Minibinder designs against a putative Se/S carrier protein-like domain

The target is a putative Se/S carrier protein-like domain-containing protein from Bacteroidota, possibly one domain of it.

Target sequence: MSTYIFTFESIHHVLKAEKILLSHSISFEIIPTPQDLSTNCGMVIRFSEVDTGQIKKILKEAGLNFEVFKRQQ

Starting binder: GILFVKNNVKKKYFLVIWELDDGRKVKGKINYPLKEKYQKMIVKAMKELIPPKMSDEEVKENLEKIKRLIKRVLGNSEFKGKKINMEIELQ

In silico complex, binder last:
Amino acid sequence: MSTYIFTFESIHHVLKAEKILLSHSISFEIIPTPQDLSTNCGMVIRFSEVDTGQIKKILKEAGLNFEVFKRQQ
Amino acid sequence: GILFVKNNVKKKYFLVIWELDDGRKVKGKINYPLKEKYQKMIVKAMKELIPPKMSDEEVKENLEKIKRLIKRVLGNSEFKGKKINMEIELQ
């Protein structure tokens, strides 16, 4: 089972991403930042078992910067 | 900054008191003890959304954003289906 973690520059950018994802009816979870990721933001967005290509495109078109980390479970 | 943090497993609460530069305080209490990862998440969210200088109106707006985010995170966790009450307010 693969999951993808998107990290953002700040909680303000997480809030913007949340709004965009909801407007596109995309399922996601917001979780505390895993301790093995070095980021100033305390929250990240997690997606499970999806092709993240569309998600990256949508968020980039909205002007958001993010990093993506893949987790294998 | 953070004045006080208490996570009480016996009495079933998590409490944080945040002080703004002008001496105003924000008190947040959740009716359930939290694992450390959630405690850190809340503290970081307060730091980012409740910076030292804000009007009362801005603080209230950002407290509602913090409440919504916390509820979303806890609803996707081991707290799913539990009745979680949060009181987060400017003192």

All structures and effects on binding described here are computational predictions, not measurements.

(1) The binder replacement E48R greatly reduces predicted binding. In the baseline, Glu48 on the first helix lies against the target's Ile11 and hydrogen-bonds to its backbone. Arginine probably cannot accept that bond as a carboxylate can, although the design has no reliable placement on the target to confirm this.

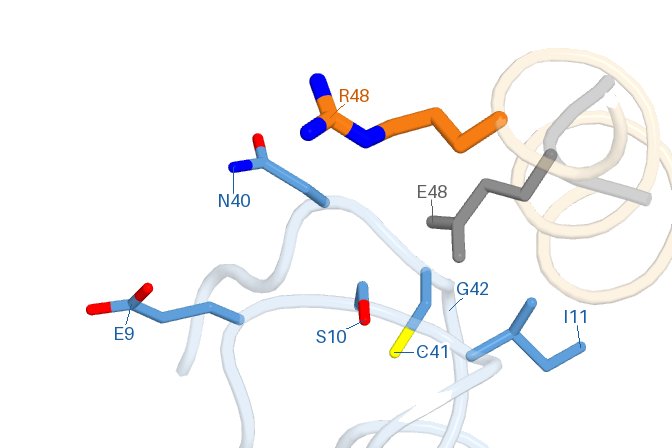
E48R near target Ser10, Ile11 and Gly42, with the old side chain in gray, the new one in orange and target residues in blue. Here and below, any dashes link polar atoms that lie close in one sampled model; the discussion ignores those that don't recur across predictions.

(2) Together, E48Y, K65M and V73W score far below the baseline. The original residues contact target Ile11, Leu15 and the Ile30–Pro32 strand, respectively. The new complex is too uncertain to interpret, but two large aromatic rings may crowd the interface.

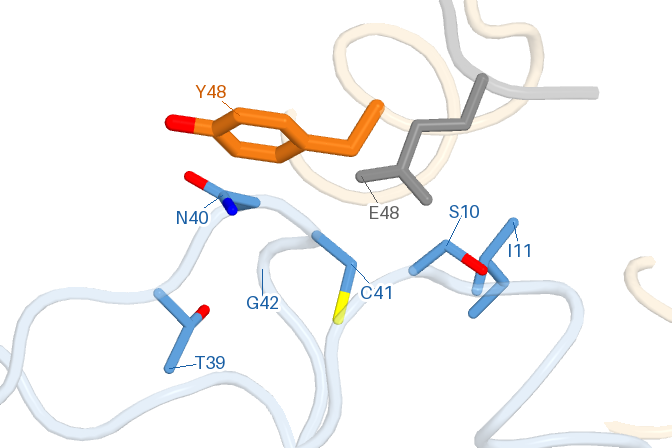
E48Y beside target Ser10, Ile11 and Gly42.

(3) M41Y is predicted to be strongly deleterious. Binder Met41 rests on target Pro32 and Met43, whereas the tyrosine design has no dependable binding geometry. A rigid ring with a polar tip may fit this nonpolar patch poorly.

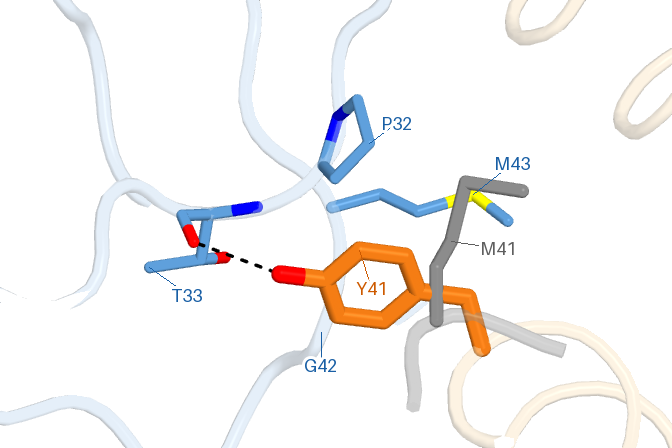
M41Y with target Pro32, Gly42 and Met43.

(4) With L49S, predicted binding is reduced. Binder Leu49 covers target Ile11 and His12, while serine makes only a backbone hydrogen bond to His12. Binder Ile66 now reaches Ile11, and Arg72 loses target Ile30. The new contacts apparently do not repay the loss of leucine's hydrophobic surface.

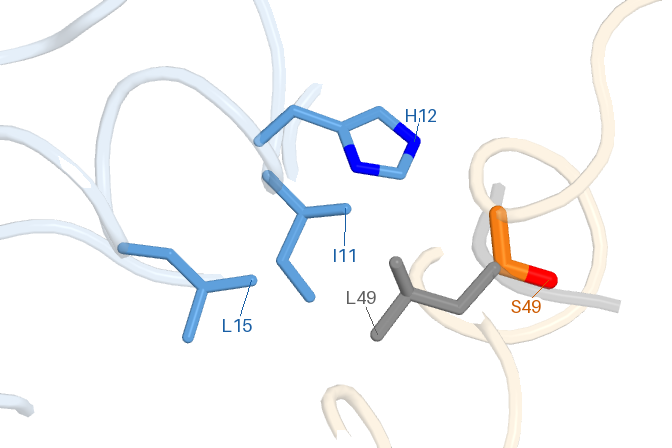
L49S facing target Ile11, His12 and Leu15.

(5) The combination K37R, L49R, R68H and L69V is predicted to be very harmful. In the baseline, Lys37 touches target Pro32, Arg68 forms a salt bridge with target Glu18, and the two leucines share target Ile11, with Leu69 also reaching Leu15 and Met43. No trustworthy complex emerges. Charging one leucine position and shortening the other could disrupt this hydrophobic cluster, but the effects cannot be separated.

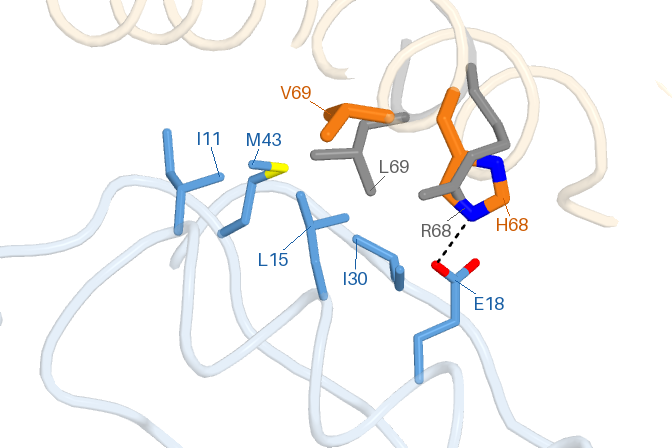
L69V and R68H near target Ile11, Leu15, Glu18, Ile30 and Met43.

(6) R72Q scores below the baseline. Arg72, on the binder's second helix, forms a salt bridge with target Glu18 and also lies against Phe28 and Ile30. Glutamine retains only a hydrogen bond to Glu18, which seems insufficient to offset losing both the charge pair and the packing.

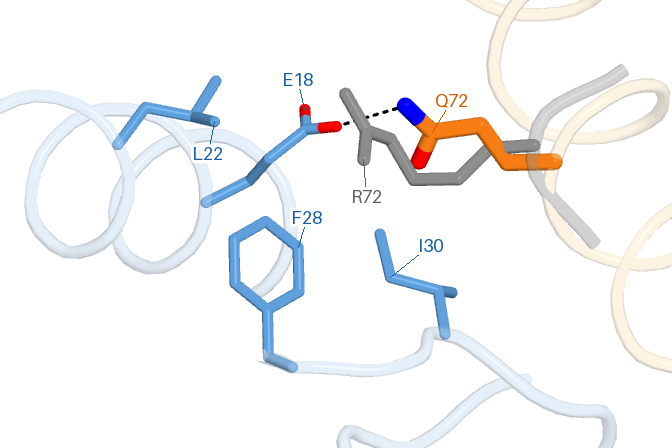
R72Q among target Glu18, Phe28 and Ile30.

(7) Y38I, M41N, K44H and R68H together reduce predicted binding. The replaced residues contact target Pro32, Met43, Gly42 and Glu18, and the new contacts cannot be assigned reliably. A polar amide on the Pro32–Met43 patch and loss of the Arg68 salt bridge are both plausible costs.

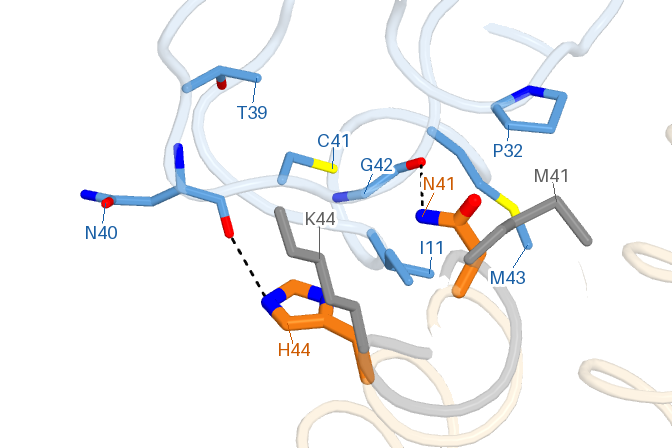
M41N and K44H near target Pro32, Gly42 and Met43.

(8) Y13E improves predicted binding, and this design becomes the baseline. Position 13 is on the binder's second strand, where neither tyrosine nor glutamate makes lasting contact with the target. The contacts therefore do not explain the gain.

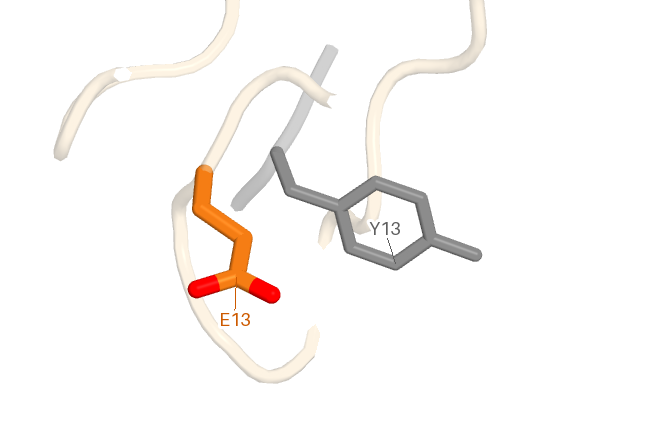
Y13E, with no target residue close enough to be drawn.

(9) Replacements M41Q, K44Y, L49N and N76K score far below the new baseline. There, Met41 contacts target Pro32 and Met43, Lys44 meets Gly42, Leu49 spans Ile11, His12 and Leu15, and Asn76 grazes Glu29. The design cannot be placed with confidence, perhaps because amides replace two hydrophobic contact residues at once.

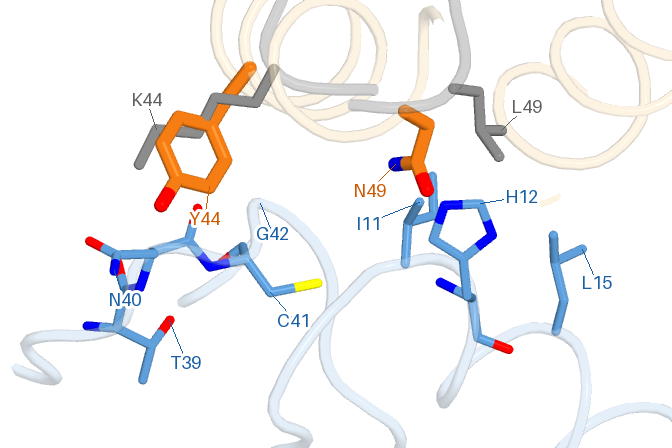
K44Y and L49N, overlaid on the earlier design's pose, near target Ile11, His12, Leu15 and Gly42.

(10) K37E, Y38H and E48D are jointly predicted to be harmful. Glu37 meets target Pro32 more fully than lysine did, but His38 only brushes it, giving up tyrosine's packing. Asp48 keeps the contacts with target Ser10 and Ile11 and adds a backbone hydrogen bond to His12, while binder Val73 gains target Met43. Weaker ring packing at position 38 is a possible cause, though it is not tested alone.

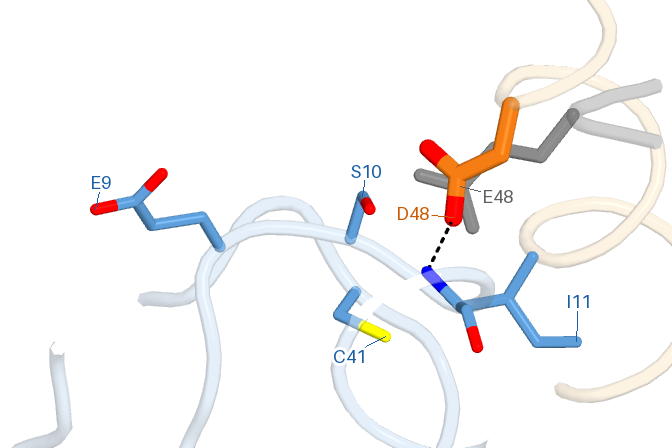
E48D beside target Glu9, Ser10 and Ile11.

(11) After K37L, M41D and R68H, predicted binding is sharply reduced. Lys37 has little contact to lose, but aspartate brings a charge to the position facing target Pro32 and Met43, and histidine is unlikely to sustain the salt bridge to target Glu18. These explanations are tentative, as the modelled complex is unreliable.

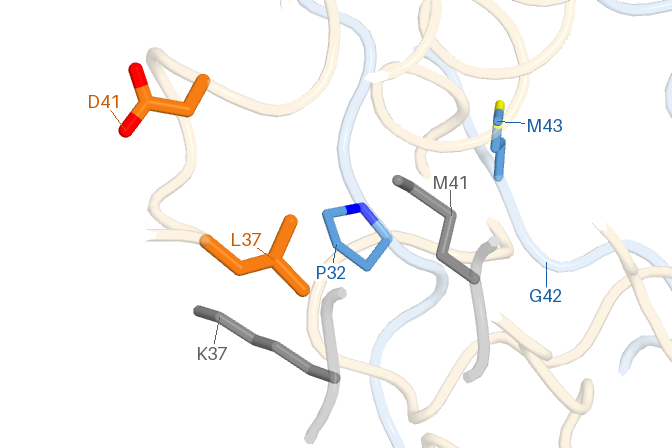
M41D and K37L, overlaid on the earlier design's pose, with target Pro32, Gly42 and Met43.

(12) K44M, A45R and V73W prove highly deleterious in the prediction. In the baseline, Lys44 contacts target Gly42, Ala45 sits just within reach of Ile11 and Met43, and Val73 lies along Ile30–Pro32. No clear binding arrangement survives, possibly because positions 45 and 73 lack room for such large side chains.

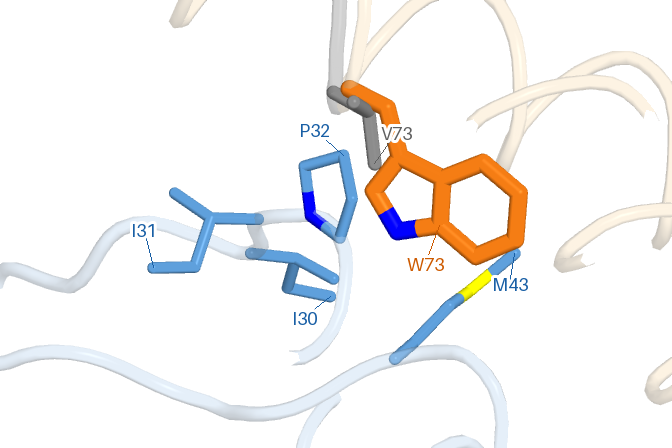
V73W, overlaid on the earlier design's pose, against target Ile30, Ile31, Pro32 and Met43.

(13) A design with K44D, A45D, L49I and R72Q scores well below the baseline, a large drop. Asp44 loses target Gly42, Asp45 presses a charged group against Ile11, and Ile49 keeps only His12. Gln72 retains target Ile30 but loses Phe28 and trades the Glu18 salt bridge for a hydrogen bond. Binder Met41 also loses Pro32, and Glu48 its bond to the Ile11 backbone. Binder Ile66, Val73 and Asn76 gain contacts, but these seem not to compensate for the disturbance along the first helix.

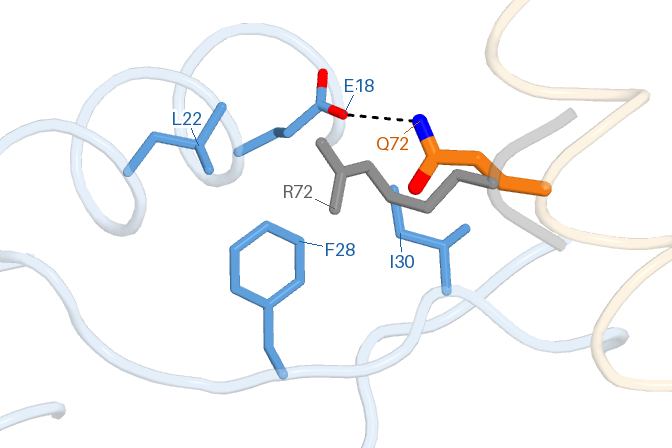
R72Q with target Glu18, Leu22, Phe28 and Ile30.

(14) K37Q, L49M and L69M greatly reduce predicted binding. Gln37 settles on target Pro32, Met49 keeps leucine's partners, and Met69 exchanges target Ile11 for Ile30 while retaining Leu15 and Met43. These modest shifts hardly explain so large a loss, although flexible methionines may fit less snugly than branched leucines.

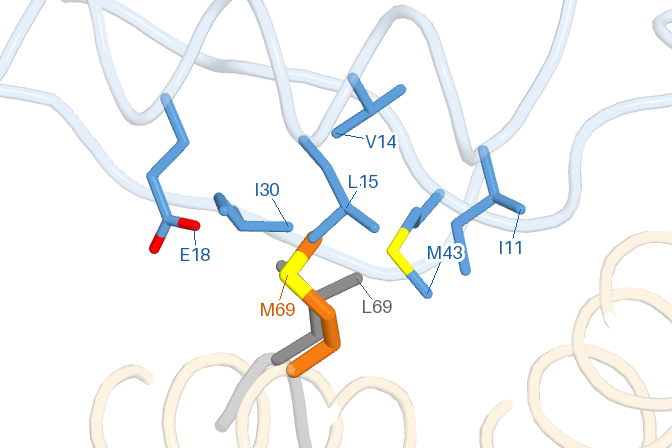
L69M surrounded by target Ile11, Leu15, Ile30 and Met43.

(15) G28I, M41A and N85D are predicted to be beneficial, and all are carried into the baseline. Binder positions 28 and 85 make no sustained target contact. Ala41 still touches target Pro32 and Met43 despite its size. Binder Ala45 now packs against Ile11, Lys44 hydrogen-bonds to the Asn40 backbone, and Arg68 adds packing against Glu18, while Glu48 loses Ser10 and Val73 loses Ile31 and Pro32. Alanine may let the first helix sit closer, but the distant replacements could also contribute.

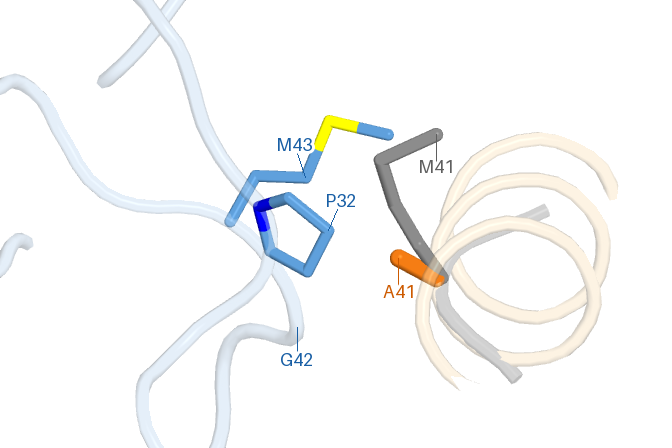
M41A facing target Pro32, Gly42 and Met43.

(16) With the binder replacements F4Y, L15E and K37E, predicted binding is essentially unchanged, and the baseline is retained. Positions 4 and 15 lie on strands outside the interface. Glu37 contacts target Pro32 as lysine does, suggesting that this contact tolerates either charge. Binder Leu69 loses target Met43 with no evident net cost.

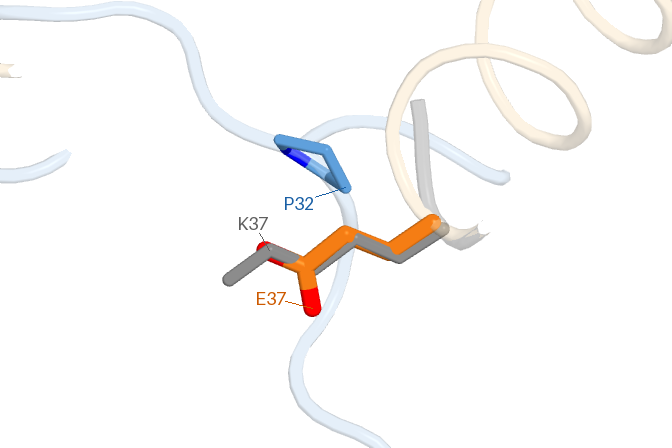
K37E next to target Pro32.

(17) F4Y, V9K, K37E and R72V together score above the baseline and are adopted. Tyr4 and Lys9 stay clear of the target, and Glu37 remains on Pro32. Val72 gives up the salt bridge and the Phe28 contact but packs against target Glu18 and Ile30. Binder Arg68 still pairs with Glu18 and gains a hydrogen bond to the target's Leu15 backbone, while Leu69 loses Met43. A salt bridge from position 72 thus appears dispensable here, and compact nonpolar packing may serve better than glutamine did. Because F4Y and K37E were part of a neutral set, R72V and V9K are the likelier contributors, but neither is isolated.

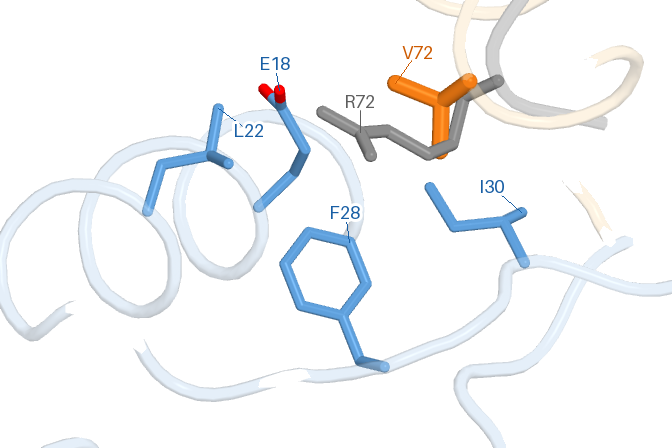
R72V with target Glu18, Phe28 and Ile30.

(18) Y38L, K44R, R68I and V73A are predicted to be severely harmful. Leu38 keeps target Pro32, and Arg44 keeps Cys41 and Gly42 while adding a hydrogen bond to the Asn40 backbone. Ile68 touches only target Leu15, losing arginine's salt bridge to Glu18, its backbone hydrogen bond and its contact with the like-charged Lys19. Ala73 scarcely reaches target Ile30 and Met43. The losses at positions 68 and 73 are the likeliest causes, particularly since position 72 no longer pairs with Glu18.

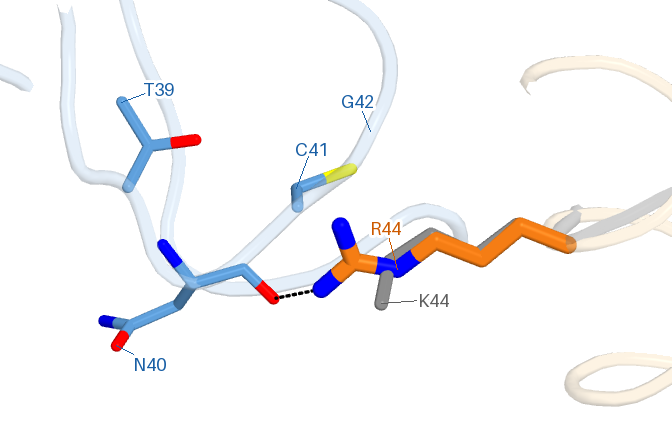
K44R beside target Asn40, Cys41 and Gly42.

Design 17 is the best overall. It carries F4Y, V9K, Y13E, G28I, K37E, M41A, R72V and N85D, scores far above the starting binder, and has a confidently predicted interface.

Final binder: GILYVKNNKKKKEFLVIWELDDGRKVKIKINYPLKEEYQKAIVKAMKELIPPKMSDEEVKENLEKIKRLIKVVLGNSEFKGKKIDMEIELQ

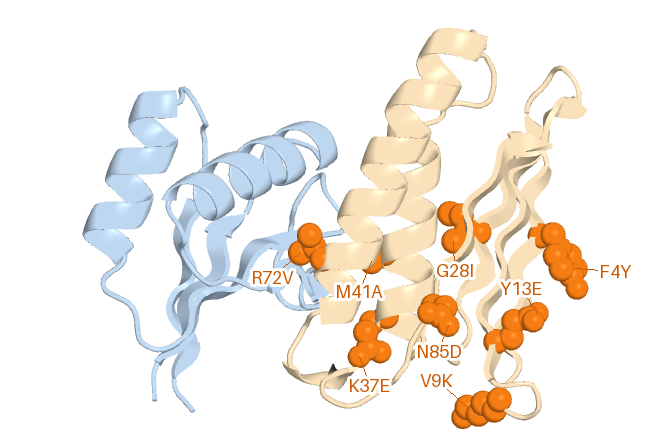
The final complex, with the target in pale blue, the binder in pale orange and side chains that differ from the start as orange spheres.

The predictions favor two binder helices covering the target's nonpolar surface of Ile11, Leu15, Ile30, Pro32 and Met43. Leucines at binder positions 49 and 69 cover Ile11 and Leu15, and small hydrophobic residues complete the fit: Ala41, Ala45, Val72 and Val73. Tyr38 rests on target Pro32, where position 37 appears to accept either charge. Around the edge, the preferred design keeps Glu48 against target Ile11, Lys44 at Cys41–Gly42, Lys65 on Leu15 and Arg68 paired with Glu18, while binder Asn76 and Ser77 hydrogen-bond to the Glu29–Ile30 strand.

The predictions disfavor tyrosine at binder position 41, arginine at 48, serine at 49 and glutamine at 72, each tested alone. Less certainly, because the evidence comes from combined replacements, they argue against polar or charged residues at 41 and 45, any substitute for the two leucines or Arg68, and a much larger or smaller side chain at 73.